The target was the cell envelope biogenesis protein OmpA from Pseudomonadota: MTNTGFTTCIPLARNGAAILLAAGMLLAPAAQADWYFGAKTGPMMIDVGGFDDPTNVGVLVGHEWGVVAGDIGVEAELTRTLDDGEFAGQDVKVDTQGLYAAFRTAGPVYLIGKAGVVRNEVEVGSSSGSDTGTALGAGVGFSIGIAQFELEYTRIDDDIDFLSLGLRF

The starting binder was a nanobody, numbered here sequentially along its chain: QVQLVESGGGLVQAGGSLRLSCAASGSISNIVAMGWYRQAPGKQRELVATIFNDDTTSYADSVKGRFTISRDNAKNTVYLQMNSLKPEDTAVYYCRHLAFDDKSLKFYWGQGTQVTVSS

Modelled complex:
Amino acid sequence: MTNTGFTTCIPLARNGAAILLAAGMLLAPAAQADWYFGAKTGPMMIDVGGFDDPTNVGVLVGHEWGVVAGDIGVEAELTRTLDDGEFAGQDVKVDTQGLYAAFRTAGPVYLIGKAGVVRNEVEVGSSSGSDTGTALGAGVGFSIGIAQFELEYTRIDDDIDFLSLGLRF
Amino acid sequence: QVQLVESGGGLVQAGGSLRLSCAASGSISNIVAMGWYRQAPGKQRELVATIFNDDTTSYADSVKGRFTISRDNAKNTVYLQMNSLKPEDTAVYYCRHLAFDDKSLKFYWGQGTQVTVSS
Repeated sequence: MTNTGFTTCIPLARNGAAILLAAGMLLAPAAQADWYFGAKTGPMMIDVGGFDDPTNVGVLVGHEWGVVAGDIGVEAELTRTLDDGEFAGQDVKVDTQGLYAAFRTAGPVYLIGKAGVVRNEVEVGSSSGSDTGTALGAGVGFSIGIAQFELEYTRIDDDIDFLSLGLRF
Repeated sequence: QVQLVESGGGLVQAGGSLRLSCAASGSISNIVAMGWYRQAPGKQRELVATIFNDDTTSYADSVKGRFTISRDNAKNTVYLQMNSLKPEDTAVYYCRHLAFDDKSLKFYWGQGTQVTVSS
């Protein structure tokens, strides 16, 4: 049974809405600005043989401005490995922190373009390395009510491709 | 630009042995793993054996107990001792190194060496 008590009339998926409301309350003087946040998940595909790709989850927050052809904005994203990948019997993890310029076209179905910088940390067994590089992303999205569903493909630092499915509010 | 060079391939009768060597033409910093892949005609490339910088090893099931991977850190060389060879081991064998070179994950490949096992 849900355990949030009788003080809420909001459905069981309310955790995302509560986070949105809390963030909106903290940013109320800037509520005229188009803030958004969301979550995404998908494989971090390492583009060489012998890897089983890790699966990442992430959160994002952004601010966007309307223009004639759509919305332009800035977006911060953090991801970390939820389900480890594998290379030759050793665990593989990929963690990222990114900052993007984002463009989304107008309409209930829209295209997404992103370019930015991403710090990635890759672990293979007991060894790890980190690097900061460029990332380019593209995708499609569609809106249902307050939610926006997004399918994106992001190339990170020429070595990692992130295919993600996400929600943004 | 670092290149890997394989040697030690050739023709051998079933039940025989070969030792493959792989050396780098230059320095590779922060090597994570060294390994061997093989590709038989008409088949996909498969991982055969890997040795990590902590000397942990991993082998494909088809070669366990017959193949041994080892390395010589003084020469940046990796070896594959192949014993009890079977005709299905016939393939081009490729050396590969995995490293965090310039802090990025990089793979270095060799050109391959042919191993042919006659029945």

None of the binders was made or assayed, so every structure and every effect on binding is a prediction.

Once phenylalanine 52 to glutamine was introduced in CDR2, the nanobody became a weaker binder by prediction. Phe52 had rested against the target's Phe87, Ala88 and Gln90. The mutant could not be placed reliably, so any role for the lost aromatic surface remained an inference.

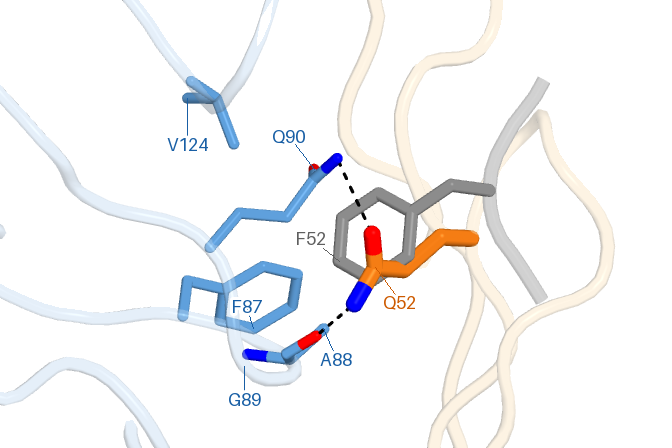
Phenylalanine 52 to glutamine near target Phe87, Ala88 and Gln90, with the old side chain gray, the new one orange and target residues blue. In every panel, a dashed line is a polar contact in that particular model; the discussion ignores those that don't recur across predictions.

The next mutant combined valine 32 to isoleucine in CDR1 with phenylalanine 52 to serine, and its predicted binding was weaker than that of the parent sequence. Val32 had lain against target Val124 and Ser127. The modelled complex was again uncertain, and the two substitutions could not be separated.

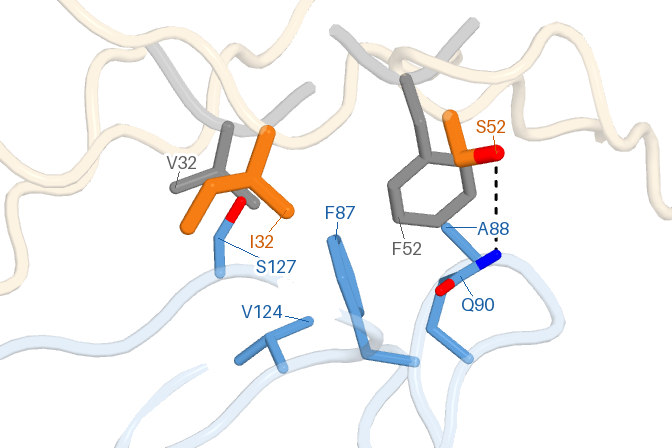
Valine 32 to isoleucine and phenylalanine 52 to serine, with target Phe87, Ala88, Val124 and Ser127.

The CDR3 mutant carrying lysine 103 to asparagine and serine 104 to lysine was a stronger predicted binder and became the parent sequence. Lys103 had only grazed the target, whereas Asn103 settled against its Ser130 and Asp131. Ser104 had hydrogen-bonded to Asp131; Lys104 lay along that residue and reached a salt bridge with target Asp157. A positive charge plausibly suited this acidic patch, although neither substitution was examined alone.

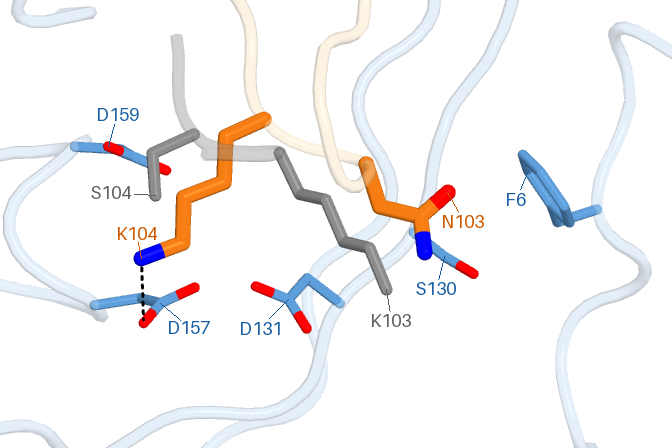
Lysine 103 to asparagine and serine 104 to lysine, with target Ser130, Asp131 and Asp157.

For phenylalanine 52 to threonine, predicted affinity was diminished relative to the parent sequence. Threonine kept contact with target Ala88 and Gln90 but not Phe87. The nanobody shifted, bringing its Ala33 against Phe87 while its Phe107 left target Phe51 and Phe87. A short side chain apparently could not span the surface that the ring had covered.

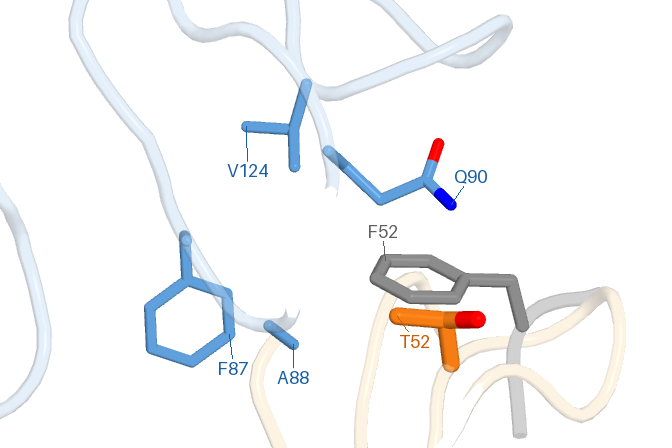
Phenylalanine 52 to threonine, with target Phe87, Ala88 and Gln90.

The predicted effect of phenylalanine 52 to serine, now on its own, was that binding became weaker. Serine retained only target Gln90, and the nanobody again moved, losing the hydrogen bond from its Asn53 to target Ser127. A new salt bridge from binder Lys104 to target Asp131 evidently did not compensate.

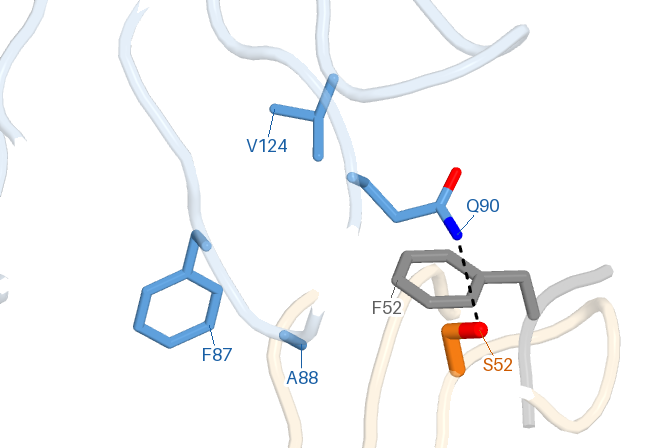
Phenylalanine 52 to serine, with target Phe87, Ala88 and Gln90.

With phenylalanine 52 to isoleucine in place, the nanobody was expected to bind less tightly. Isoleucine is hydrophobic, yet it too touched only target Gln90, and binder Ser58 lost its packing against target Ala88. The position therefore seemed to need the reach or flat shape of the ring as well as nonpolar character.

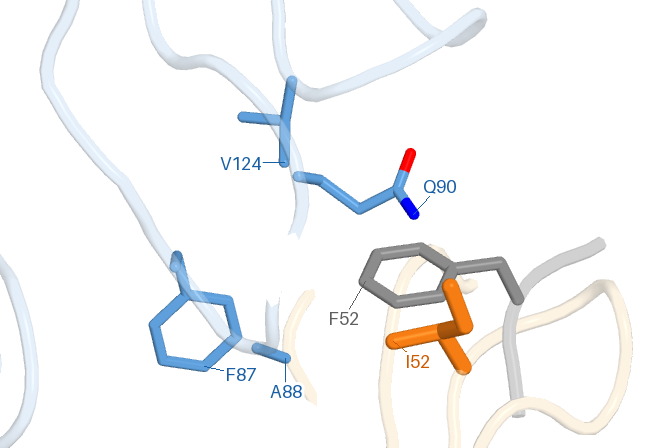
Phenylalanine 52 to isoleucine, with target Phe87, Ala88 and Gln90.

For the CDR3 mutant aspartate 102 to arginine, computed binding was about on par with the parent sequence, which was kept. Asp102 had only brushed target Asp131, and arginine found no lasting partner. Reversing the charge probably mattered little because the side chain lay at the margin of the interface.

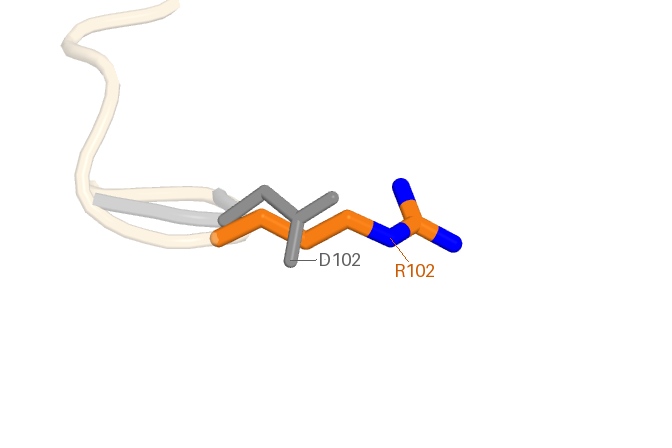
Aspartate 102 to arginine, with no target residue close enough to be drawn.

As a variant of the parent sequence, phenylalanine 52 to asparagine was a weaker predicted binder. The small amide remained against target Gln90 but gave up Phe87 and Ala88, and binder Ser58 also drew back from Ala88. This again suggested that the ring held CDR2 against that stretch of the target.

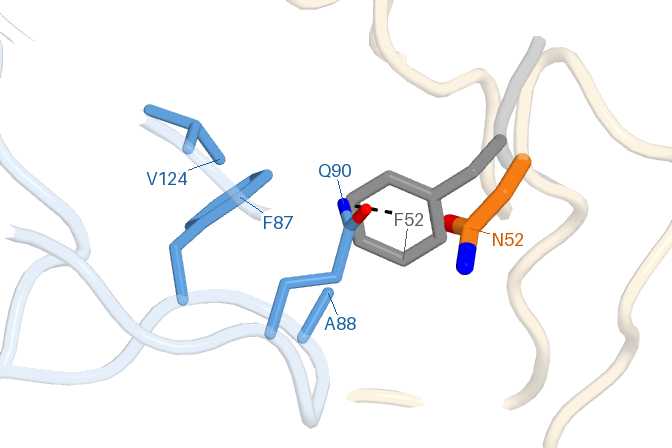
Phenylalanine 52 to asparagine, with target Phe87, Ala88 and Gln90.

For threonine 50 to valine in CDR2 together with leucine 105 to glycine in CDR3, predicted affinity was greatly diminished. Thr50 had contacted target Ala88, and Leu105 target Phe51. Glycine removes a hydrophobic side chain and loosens the backbone, while valine lacks threonine's hydroxyl. Either could have mattered, and no dependable complex emerged to distinguish them.

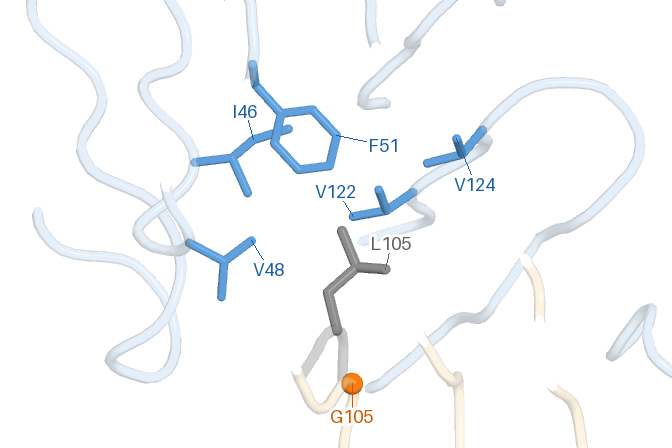
Leucine 105 to glycine, laid onto the earlier design's pose, with target Ile46, Val48 and Phe51.

The effect of phenylalanine 107 to histidine in CDR3 was to strengthen predicted binding, and this mutant became the parent sequence. Phe107 had touched target Val48, Gly49, Phe51 and Phe87, whereas the smaller, more polar histidine kept only Val48. The contacts did not explain the gain, but they indicated that broad hydrophobic coverage was not required from this position.

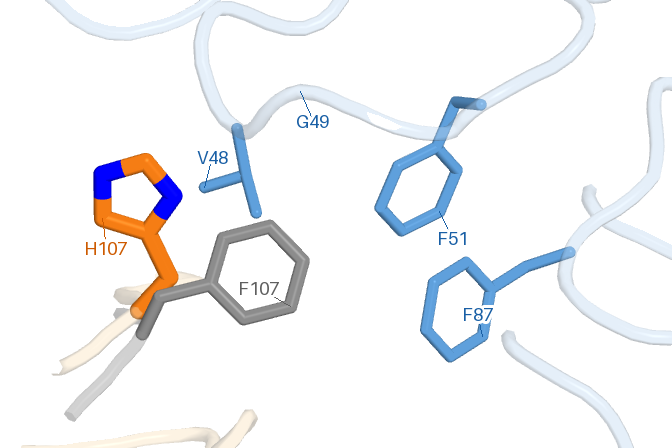
Phenylalanine 107 to histidine, with target Val48, Gly49, Phe51 and Phe87.

Once phenylalanine 52 to alanine and histidine 107 to phenylalanine were introduced together, the nanobody became a weaker binder in the model. Ala52 met only target Gln90, which also gained a hydrogen bond from binder Asp54. The restored Phe107 touched target Val48 and Phe51, while binder Leu105 left Val48. Both substitutions ran against earlier results, so both may have contributed.

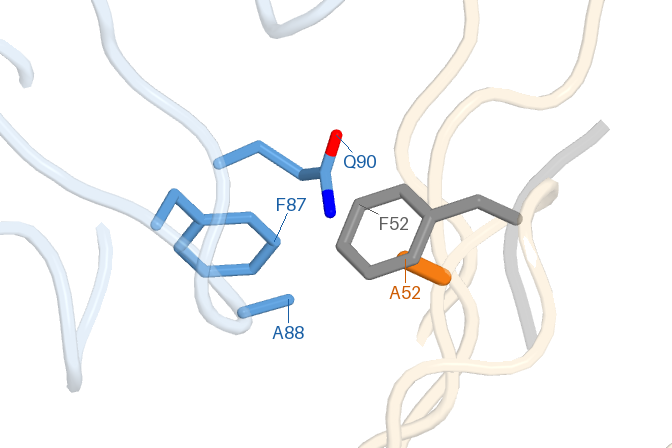
Phenylalanine 52 to alanine, with target Phe87, Ala88 and Gln90.

The mutant pairing aspartate 54 to asparagine in CDR2 with arginine 96 to leucine in CDR3 had predicted binding comparable to that of the parent sequence and was not carried forward. Position 54 lost a marginal contact with target Ser126. Leucine could not reproduce the hydrogen bond from Arg96 to the backbone of target Gly49, but the nanobody's framework Tyr37 supplied one instead. That exchange may have cushioned the change, even though binder Leu105 left target Val48 and Phe51.

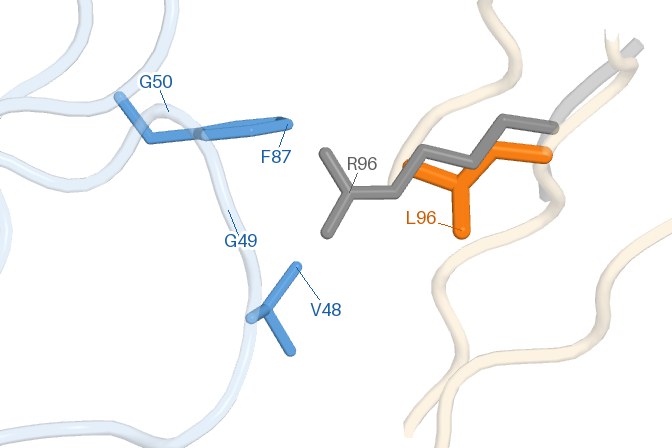
Arginine 96 to leucine, with target Val48, Gly49 and Phe87.

The mutant with serine 58 to tyrosine in CDR2 and alanine 99 to leucine in CDR3 was a stronger predicted binder and became the parent sequence. Ser58 had by then scarcely reached target Ala88, whereas tyrosine sat firmly against it, and binder Thr50 gained contact with target Phe87. Position 99 had no persistent target contact before or after. The added aromatic surface offered the more direct explanation, but an indirect effect of leucine on the loop could not be excluded.

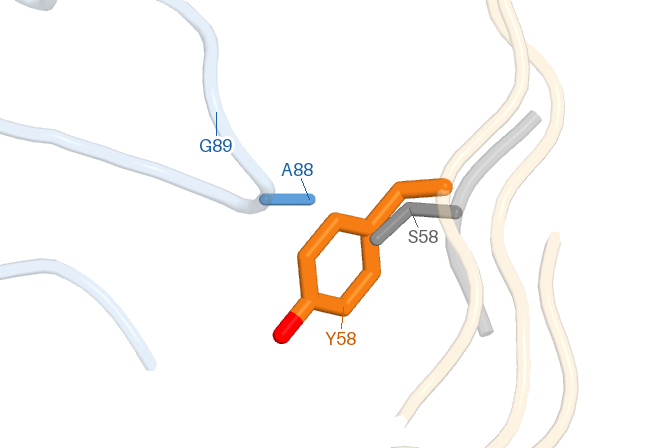
Serine 58 to tyrosine, with target Ala88 and Gly89.

For asparagine 103 to aspartate with lysine 106 to isoleucine, both in CDR3, predicted affinity was roughly retained, and the parent sequence stood. Asp103 lay against target Gly129 and Ser130 rather than Ser130 and Asp131, perhaps through repulsion between like charges, and binder Lys104 also lost its packing with Asp131. Position 106 only skimmed target Val48 in either form, so the added hydrophobicity appeared to find little use.

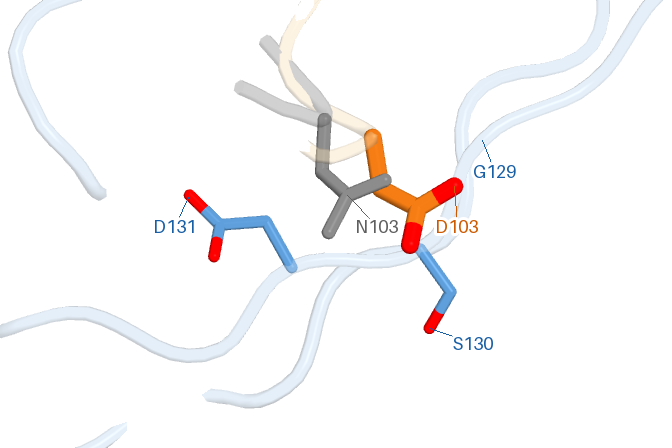
Asparagine 103 to aspartate, with target Gly129, Ser130 and Asp131.

The expected effect of phenylalanine 52 to asparagine, revisited in the current parent sequence, was that binding became much weaker. This time asparagine hydrogen-bonded to target Gln90 and to the backbone of Ala88, yet target Phe87 lost contact with both position 52 and binder Thr50. Polar groups must shed bound water to form such bonds, which may be why they were a poor exchange for aromatic packing.

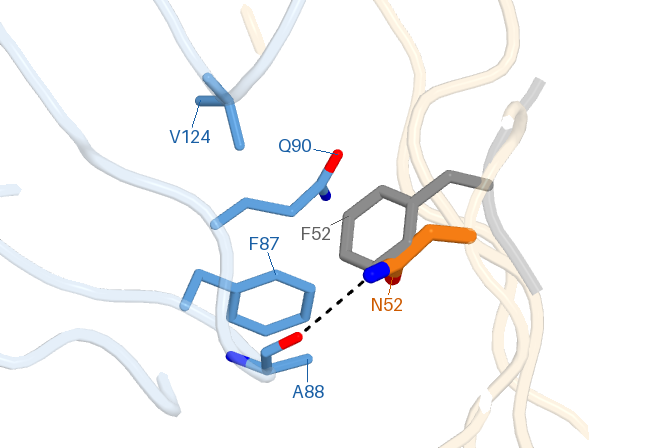
Phenylalanine 52 to asparagine, with target Phe87, Ala88 and Gln90.

Once phenylalanine 52 to isoleucine was combined with leucine 105 to tyrosine, the nanobody became a far weaker predicted binder. Leu105 had nestled against target Val48 and Phe51, but the mutant's placement was too uncertain to assign new contacts. Isoleucine at position 52 had already been unfavorable in an earlier background, so the tyrosine's own effect remained unknown.

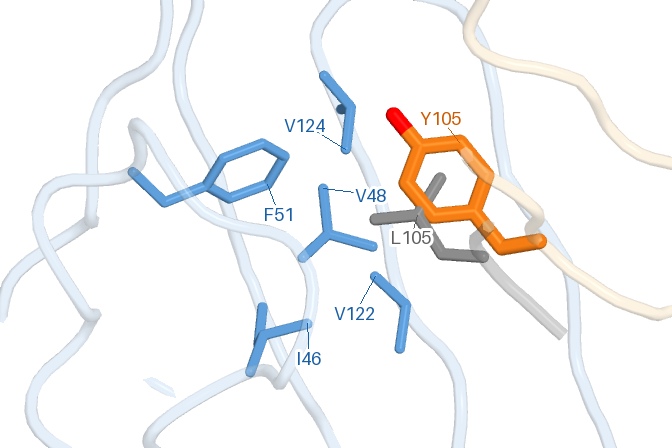
Leucine 105 to tyrosine, laid onto the earlier design's pose, with target Ile46, Val48 and Phe51.

The next mutant carried tyrosine 58 to phenylalanine and phenylalanine 100 to tyrosine, and its computed binding was weaker than that of the parent sequence. Phe58 still rested on target Ala88. In CDR3, Phe100 had covered target Val122, Ser127, Ser128 and Gly129; tyrosine traded the packing against Val122 for hydrogen bonds to the backbones of Val122 and Gly129. Binder Thr50 also left target Phe87. The loss could have come from the hydroxyl removed, the hydroxyl added, or both.

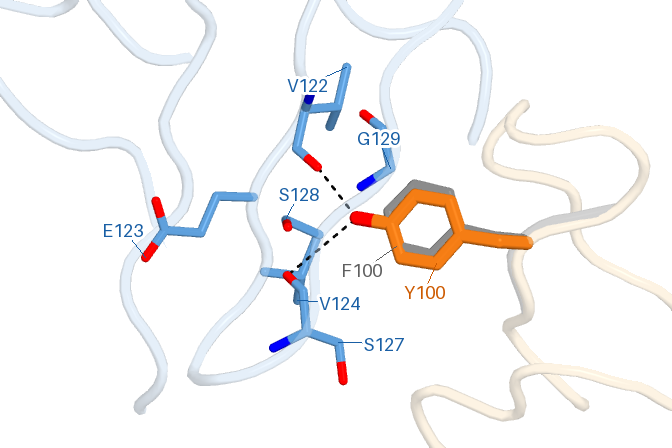
Phenylalanine 100 to tyrosine, with target Val122, Ser127, Ser128 and Gly129.

The mutant bearing phenylalanine 52 to leucine and aspartate 102 to proline was a much weaker predicted binder than the parent sequence. Leucine kept only target Gln90, as isoleucine had, and binder Thr50 again lost target Phe87. Proline gave up a faint contact with target Asp131 and may have constrained the CDR3 backbone, so the decline could not be assigned to leucine alone.

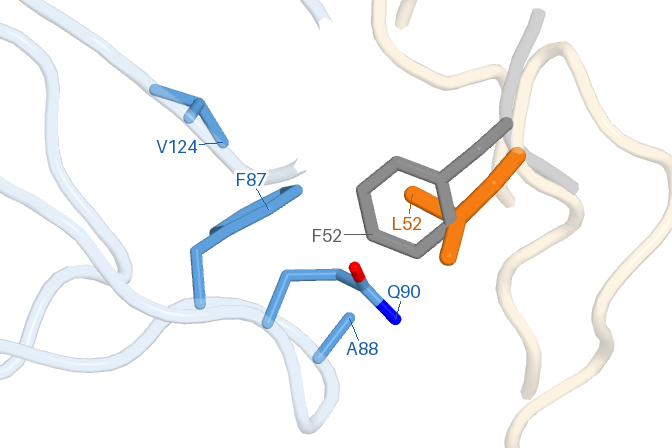
Phenylalanine 52 to leucine, with target Phe87, Ala88 and Gln90.

The best design thus carried lysine 103 to asparagine, serine 104 to lysine, phenylalanine 107 to histidine, serine 58 to tyrosine and alanine 99 to leucine. It was predicted to bind far better than the starting nanobody, with moderate confidence in the modelled interface.

Its sequence was: QVQLVESGGGLVQAGGSLRLSCAASGSISNIVAMGWYRQAPGKQRELVATIFNDDTTYYADSVKGRFTISRDNAKNTVYLQMNSLKPEDTAVYYCRHLLFDDNKLKHYWGQGTQVTVSS

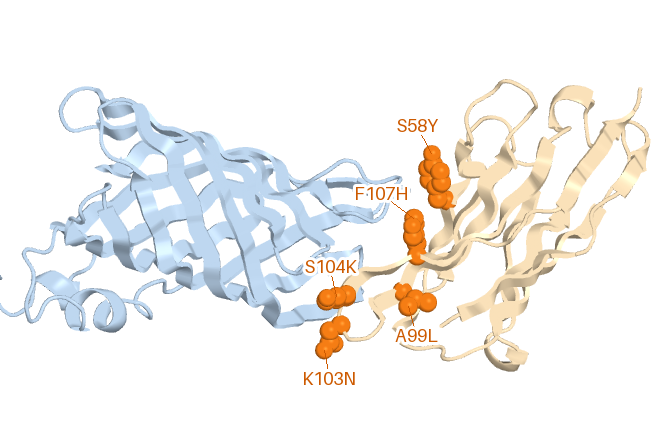
The whole final complex, with the target pale blue, the binder pale orange and the side chains that differ from the start as orange spheres.

Overall, the predictions favored phenylalanine at binder position 52, spanning target Phe87, Ala88 and Gln90, with Thr50 and Tyr58 alongside. In CDR3 they favored Lys104, together with Asn103, at the acidic patch of target Asp131 and Asp157, and histidine over phenylalanine at position 107. The best model also placed binder Leu98 and Leu105 against target Val48 and Phe51, and binder Phe100 and Val32 against the stretch from target Val122 to Gly129. Nonpolar side chains appeared suitable there, although none was varied alone. Binder positions 54, 96, 103 and 106 tolerated the paired substitutions tried, and position 102 tolerated arginine. The predictions argued most consistently against small, polar or aliphatic replacements for Phe52, and more tentatively against altering Leu105 or exchanging hydrophobic packing for additional hydrogen bonds.